# Minibinder mutations against an Immunity protein 52 domain-containing protein

The target is an Immunity protein 52 domain-containing protein from Saccharomonospora cyanea.

Target sequence: MATRATPRSARRRVEVVEAADMFYVGAYWGPRVESANECARRLALCLSQLGVVHPALATWFRKGRSKSAASGNPVATSVDVLEAMLVGGRDRTDVDGRVISELGFSVSLWNKNPVPVSFSTTCGASPATSSVKNYFTLELPEPVGAAAELYDPGVARSFFAR

Starting binder sequence: SEELENRLLTALLLMYIMLEAIGLEDEGESVIFIVLFKNEGEDINIIVIVIVKGENYDVDVKINDDKYSFTAPR

Structure prediction before any mutation:
Amino acid sequence: MATRATPRSARRRVEVVEAADMFYVGAYWGPRVESANECARRLALCLSQLGVVHPALATWFRKGRSKSAASGNPVATSVDVLEAMLVGGRDRTDVDGRVISELGFSVSLWNKNPVPVSFSTTCGASPATSSVKNYFTLELPEPVGAAAELYDPGVARSFFAR
Amino acid sequence: SEELENRLLTALLLMYIMLEAIGLEDEGESVIFIVLFKNEGEDINIIVIVIVKGENYDVDVKINDDKYSFTAPR
């Protein structure tokens, strides 16, 4: 469902993203001084657990600057591969391209799947004077057709029974 | 509705996975979860905000214009 206003009045009471055709889960935490390796360990755990939930969440690809520039290779979820990816995801100044190390490591991924899912993170951010937050975000499609399997209550129940 | 319950259960699963990866490293750290979804069939907008700090969490739920709040230990 594309971003657009709804006719219901709920939008007047809450500042919400208008991307109304998706299911969004975001987790936000405060500043942390972390290395790329420490961030990679967290990301590896997160992505590996997501892959246990459903095959659509098991294989991830980097988002390019445009959809036509996307690489064809999946991202291995090992710590060393993820660490290298995170190092490449450091924020840089527009002027001279210098790394802004206090802004941490940012990466955007998607599953390249008929059931399209996006995952984004900023990790290891520790700015002294900024409201920049660390986060994991996941966007899932509406539970229609093949996407409905992501919302199977048996999946969640099986996961927690372990 | 059944669809709403399934979405909430899925949200719980995803929040748990994310929280385990994030961890609460220092005393006073918190994790804020924002869950957004829309039930087009019923024209309902649902926002769930969960704040996890230490052994406690606060949950705010908005369904359209109505708010629901509660606090529970983890």

All structures and changes in binding described here are computed predictions, not laboratory measurements.

1. With aspartate in place of the binder's Glu40, the candidate is expected to bind about as well as the parent sequence, which is the starting design. This loop position has no consistent contact with the target before or after, so shortening the side chain while keeping its charge plausibly matters little. Elsewhere, the binder's Glu25 stops resting against target Arg32. The mutation is not kept.

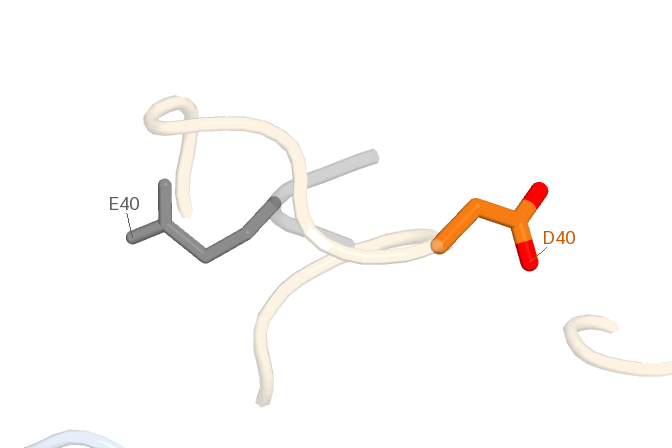
Aspartate in place of Glu40, with the old binder laid onto the new pose and no target residue near enough to draw; close-ups show the old side chain in gray, the new in orange and target residues in blue. In every panel, a dashed line is a polar contact in that particular model; only those that persist from model to model count as bonds in the text.

2. Glutamine in place of the binder's Glu25 leaves predicted binding essentially unchanged. Glu25, in the loop between the first helix and first strand, lies against target Arg32 and forms a salt bridge with target Arg42. Glutamine, similar in shape but neutral, keeps the Arg32 contact and gives up the salt bridge, which therefore seems to contribute little. The parent sequence stays.

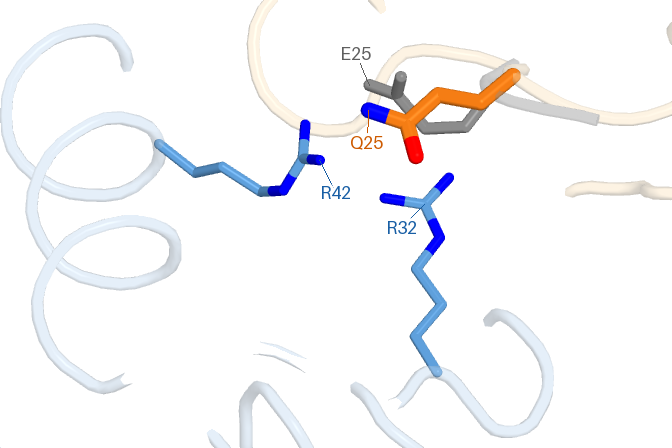
Glutamine in place of Glu25, with target Arg32 and Arg42.

3. Histidine in place of the binder's Phe33 gives a candidate that is expected to be a weaker binder. Phe33 belongs to the first strand and sits against target Ala27, whereas the smaller, more polar histidine only grazes the target strand from Val25 to Tyr28. The pose shifts. Binder Met18 reaches target Leu138, but binder Thr10 and Leu14 lose target Phe23 and Val25, respectively, and the Gly23 backbone loses its hydrogen bond to target Arg32. A large nonpolar ring probably helps seat the helix and strand together on the target. Phe33 is retained.

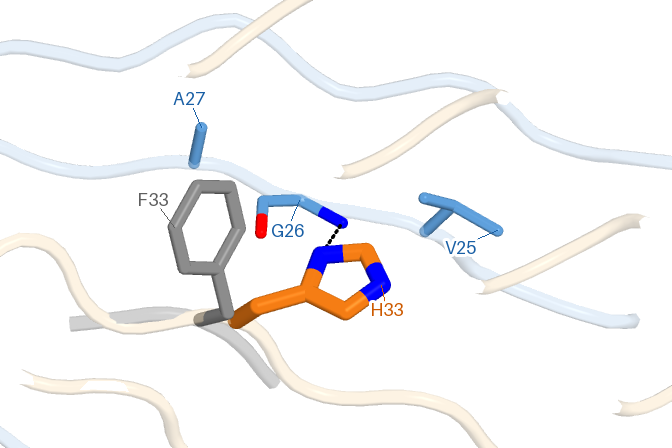
Histidine in place of Phe33, with target Val25, Gly26 and Ala27.

4. A candidate with leucine in place of the binder's Arg7 is expected to be neither a stronger nor a weaker binder. Arg7, early in the first helix, touches target Pro143 and Tyr151; the shorter leucine keeps only Tyr151. Binder Val31 gains contact with target Ala27, and binder Lys38 pairs its backbone with target Met22, while the contact between Glu25 and target Arg32 lapses. The positive charge appears dispensable, but the mutation offers no advantage and is dropped.

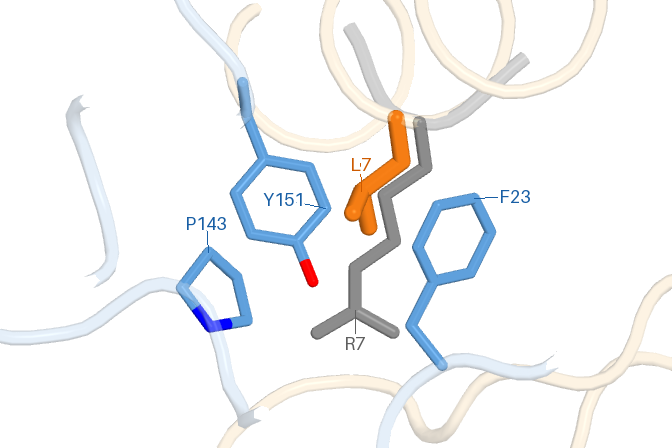
Leucine in place of Arg7, with target Phe23, Pro143 and Tyr151.

5. Methionine in place of the binder's Leu24 makes no appreciable difference to predicted binding. The leucine, in the loop after the first helix, just brushes target Arg32, and methionine makes no lasting contact. There seems to be little at stake in this exchange of nonpolar side chains, and the parent sequence stands.

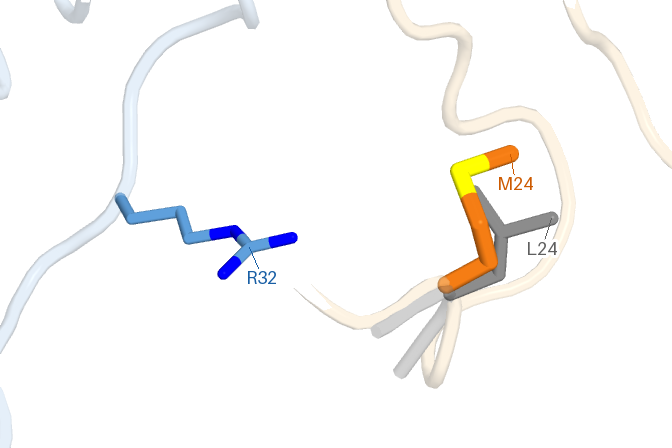
Methionine in place of Leu24, with target Arg32.

6. With aspartate in place of the binder's Glu25, the candidate is again expected to match the parent sequence. Aspartate keeps the charge but has less reach, so the contact with target Arg32 and the salt bridge to Arg42 dwindle to faint touches. Binder Arg7 gains a salt bridge to target Glu142, and binder Ala21 meets target Phe136. As with glutamine, the bridge to Arg42 looks optional. The mutation is not carried forward.

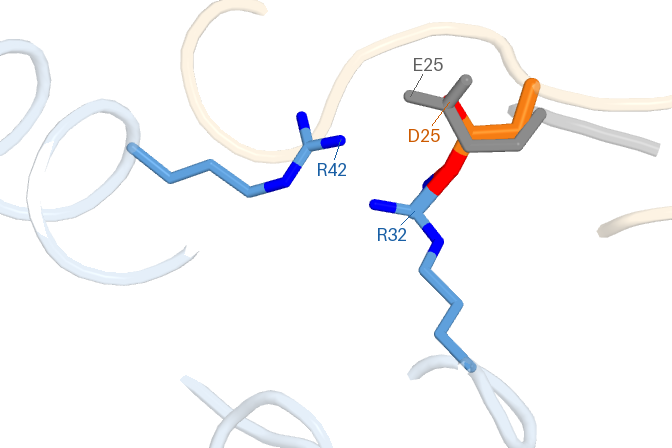
Aspartate in place of Glu25, with target Arg32 and Arg42.

7. The candidate carrying tryptophan in place of the binder's Glu25 is expected to be a weaker binder. Tryptophan holds neither of the target arginines that glutamate reaches, and the surrounding contacts rearrange. Binder Leu24 now leans on target Trp29 and Arg32, and binder Glu27 forms a salt bridge with Arg32. However, backbone hydrogen bonds are lost from binder Ala21 to target Arg42 and from Ile22 and Gly23 to Arg32. Since glutamine and aspartate give up the original salt bridge without penalty, the likelier cause is that the bulky ring disturbs these bonds at the end of the helix. Glu25 stays.

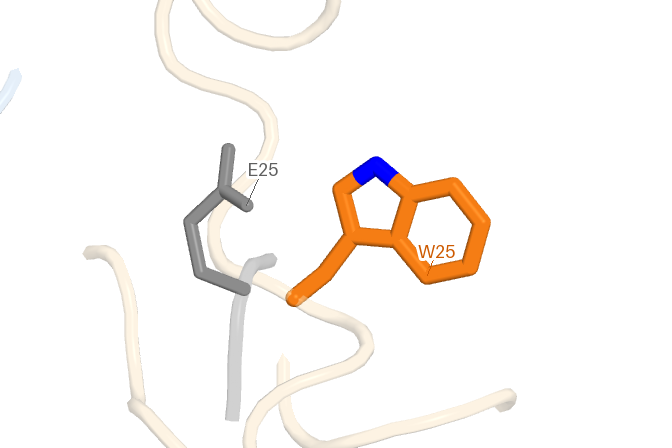
Tryptophan in place of Glu25, with the old binder laid onto the new pose and no target residue close enough to draw.

8. Tryptophan in place of the binder's Met15 yields what is expected to be a weaker binder. Met15, in the first helix, only skims target Val25, while tryptophan presses against target Ala27, and the pose moves. Binder Leu14 trades target Val25 for Val53, and binder Met18 picks up Gly26 and Leu138. Thr10 loses target Phe23, and the Ala21 backbone loses its hydrogen bond to target Arg42. The large ring seems to make room for itself by displacing the helix. The mutation is discarded.

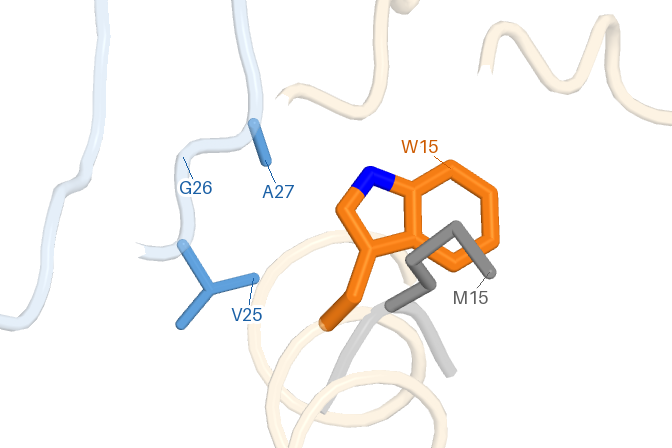
Tryptophan in place of Met15, with target Val25, Gly26 and Ala27.

9. For valine in place of the binder's Ile47, the predicted binding is on a par with that of the parent sequence. Neither side chain, in the second strand, engages the target consistently, and both are branched residues well suited to a strand. The pose shifts and binder Glu25 comes away from target Arg32, with no evident cost. The parent sequence is unchanged.

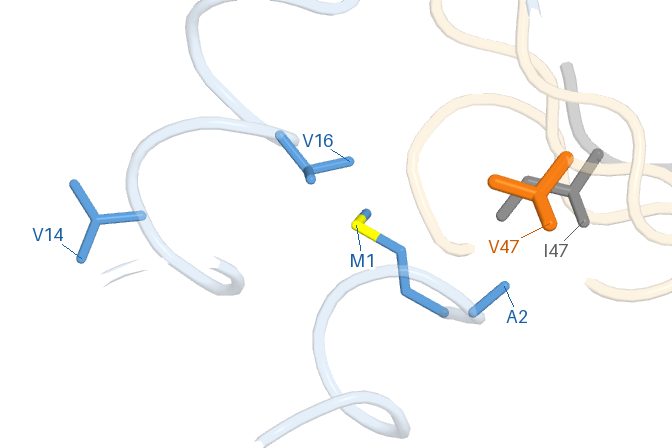
Valine in place of Ile47, with target Met1, Ala2, Val14 and Val16.

10. With phenylalanine in place of the binder's Leu19, the candidate is expected to be a stronger binder. Neither residue at this position in the first helix makes a persistent target contact, so direct contacts do not explain the gain. The pose shifts, bringing binder Met18 against target Thr137 and Ala21 against target Phe136, while Glu25 lets go of both Arg32 and Arg42. The larger ring may alter packing within the binder and so settle the helix differently on the target. This candidate becomes the parent sequence.

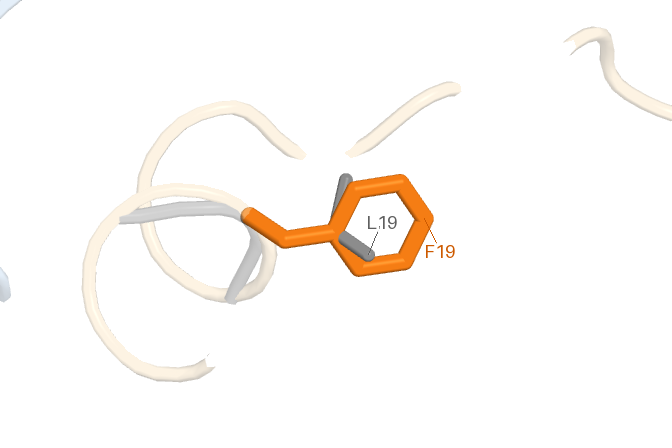
Phenylalanine in place of Leu19, with no target residue near enough to draw.

11. A much weaker binder is expected with tyrosine in place of the binder's Ile22. At the end of the first helix, Ile22 nestles against target Trp29 and Phe136, and its backbone hydrogen-bonds to target Arg32 and Arg42. Tyrosine keeps those bonds and Trp29 but loses Phe136. The pose changes, and binder Gly23 loses its bond to Arg32. New contacts from binder Arg7, Leu36 and Asn56 to target Glu142, Glu18 and Arg12, respectively, do not compensate. This aromatic site probably suits a compact nonpolar side chain better than a long ring tipped with a hydroxyl. Ile22 is retained.

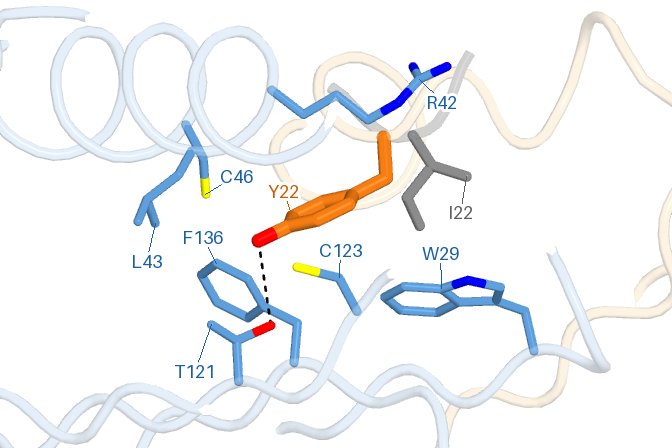
Tyrosine in place of Ile22, with target Trp29, Arg42, Leu43, Cys46, Thr121, Cys123 and Phe136.

12. Glutamine in place of the binder's Leu12 is expected to leave binding much as it is. In the parent sequence, this helix residue makes only glancing contact with target Phe160. Glutamine loses that contact, and binder Glu25 regains its salt bridge to target Arg42. The position appears peripheral enough to accept a polar side chain. The mutation is not adopted.

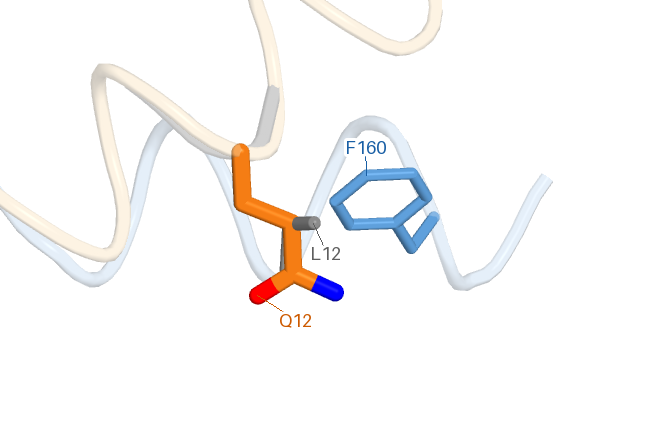
Glutamine in place of Leu12, with target Phe160.

13. With aspartate in place of the binder's Ile22, the candidate is expected to be a far weaker binder. No reliable bound arrangement emerges, so the new contacts cannot be described. Burying a charge where isoleucine meets target Trp29 and Phe136 would likely be costly, even with target Arg32 and Arg42 nearby. Together with the tyrosine result, this suggests that both shape and nonpolar character matter here. The parent sequence stays.

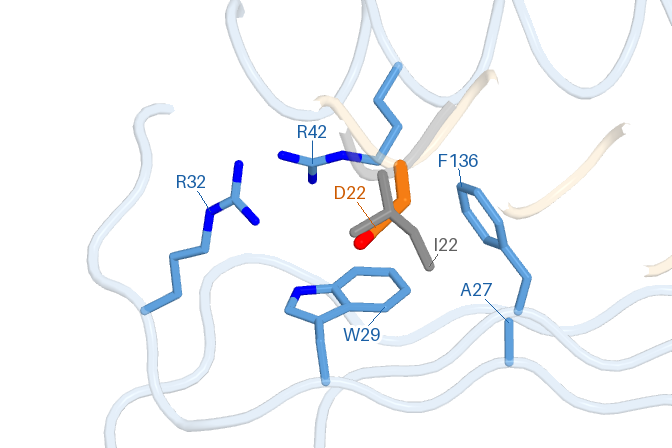
Aspartate in place of Ile22, with target Ala27, Trp29, Arg32, Arg42 and Phe136.

14. Glutamate in place of the binder's Ile34 gives a candidate that is expected to be a stronger binder. Ile34, in the first strand, touches target Tyr24 and Tyr28 and pairs its backbone with target Gly26. Glutamate keeps Tyr24 and the backbone pairing but loses Tyr28. Binder Leu12 closes onto target Phe160, while Leu9 and Val35 lose target Ala156 and Phe23, respectively. No new salt bridge appears, and the contacts do not clearly account for the gain. One possibility is that this face of the strand is exposed enough to favor a polar residue. The candidate, carrying Phe19 and Glu34, becomes the parent sequence.

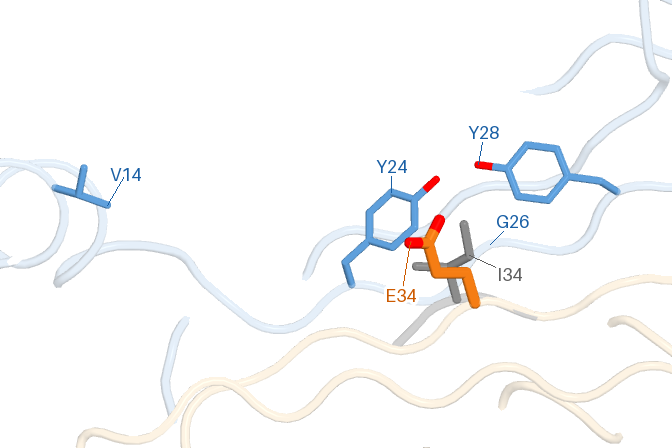
Glutamate in place of Ile34, with target Val14, Tyr24, Gly26 and Tyr28.

15. The candidate with aspartate in place of the binder's Glu34 is expected to bind comparably to the parent sequence. Aspartate preserves both the contact with target Tyr24 and the backbone hydrogen bond to target Gly26. Either acidic residue seems to serve, so exact length is probably unimportant. Glu34 remains.

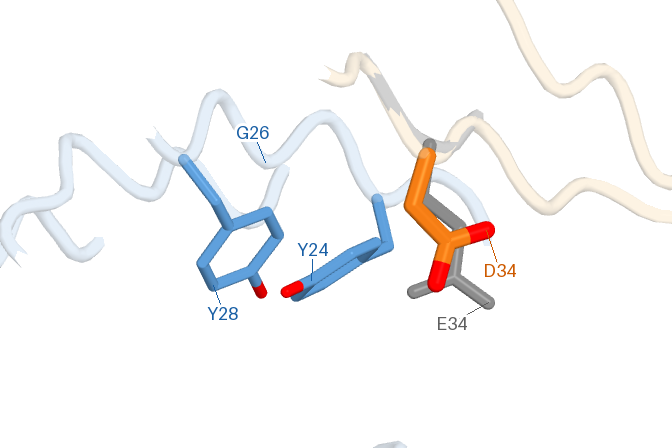
Aspartate in place of Glu34, with target Tyr24, Gly26 and Tyr28.

16. Predicted binding holds steady with isoleucine in place of the binder's Val31. Both branched side chains, near the start of the first strand, rest against target Ala27. The extra carbon is apparently accommodated without finding a new partner, and the mutation is set aside.

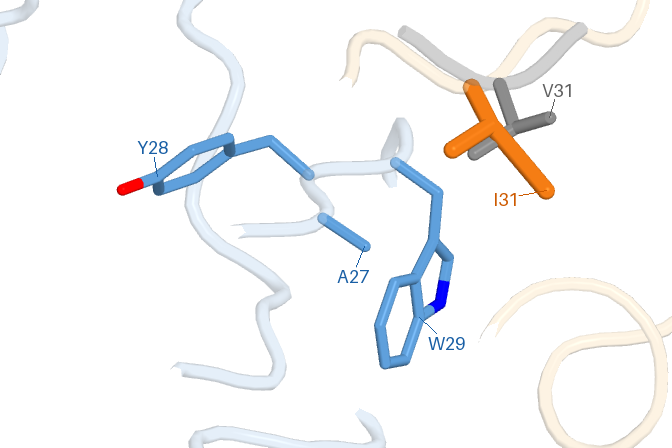
Isoleucine in place of Val31, with target Ala27, Tyr28 and Trp29.

17. Aspartate in place of the binder's Glu20 is expected to make neither a stronger nor a weaker binder. Glu20, late in the first helix, lightly touches target Leu45, and aspartate is similarly loose against Leu45 and Gln49. Binder Leu9 recovers its contact with target Ala156. The position seems to lie on the rim of the interface, where either acid will do. The parent sequence stands.

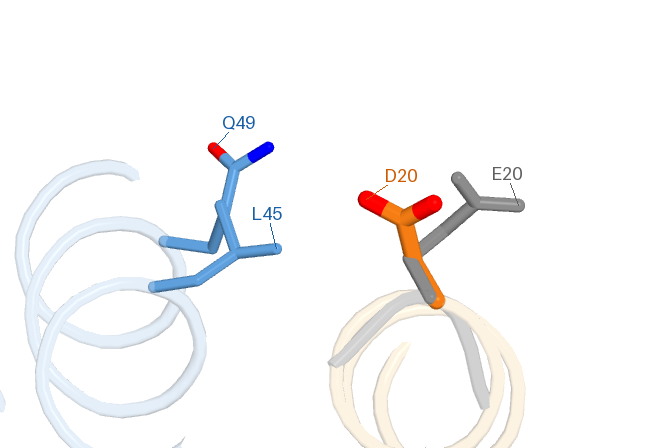
Aspartate in place of Glu20, with target Leu45 and Gln49.

18. With valine in place of the binder's Thr10, no real change in binding is expected. Both helix residues fit against target Phe23 and Tyr151. Binder Arg7 gains target Tyr151 and Val35 regains target Phe23, while Leu12 loses target Phe160. Valine has nearly the shape of threonine but lacks the hydroxyl, suggesting that shape matters more here than polarity. The mutation is not kept.

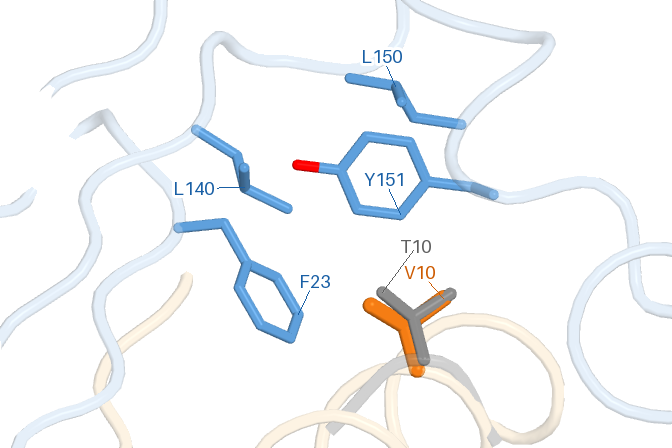
Valine in place of Thr10, with target Phe23, Leu140, Leu150 and Tyr151.

The best design has phenylalanine in place of Leu19 and glutamate in place of Ile34. It is expected to be a much stronger binder than the starting design, and its interface is modelled with confidence.

Final binder sequence: SEELENRLLTALLLMYIMFEAIGLEDEGESVIFEVLFKNEGEDINIIVIVIVKGENYDVDVKINDDKYSFTAPR

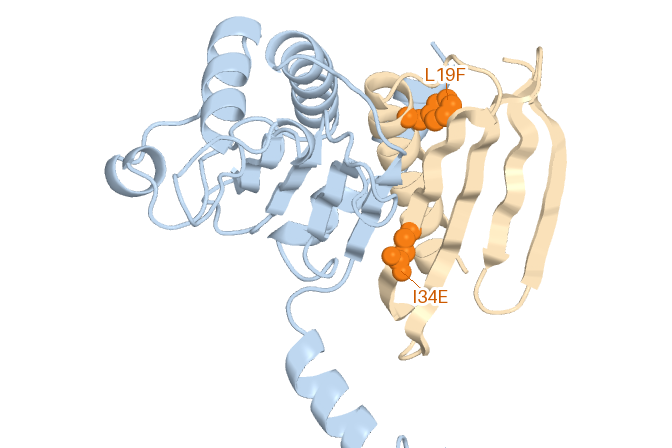
The whole final complex, with the target in pale blue, the binder in pale orange and the side chains that differ from the start as orange spheres.

The predictions favor a binder that lays a largely nonpolar helix against this target and pairs a strand beside it. In the helix, Leu13, Tyr16 and Ile17 cover target helix residues including Cys46, Leu50, Val53, Phe159 and Phe160, while Leu14 and Met18 cover target strand residues including Val25, Phe136 and Leu138. These positions are not mutated here, so their preference for sizeable hydrophobic side chains is inferred from contacts alone. Position 22 is the most sensitive tested, favoring compact, nonpolar isoleucine against target Trp29 and Phe136. Phenylalanine is favored at position 19, apparently indirectly, and either threonine or valine suits position 10.

In the binder's strand, the backbones of residues 32, 34 and 36 pair with target Tyr28, Gly26 and Tyr24. The predictions favor phenylalanine at position 33, against target Ala27, and an acidic residue at 34. They also favor preserving the backbone hydrogen bonds from binder residues 21 to 23 to target Arg32 and Arg42, whereas the Glu25 salt bridge and the Arg7 charge appear expendable. The mutations to avoid, on these predictions, are tyrosine or aspartate at 22, histidine at 33, and bulky tryptophan at 15 or 25.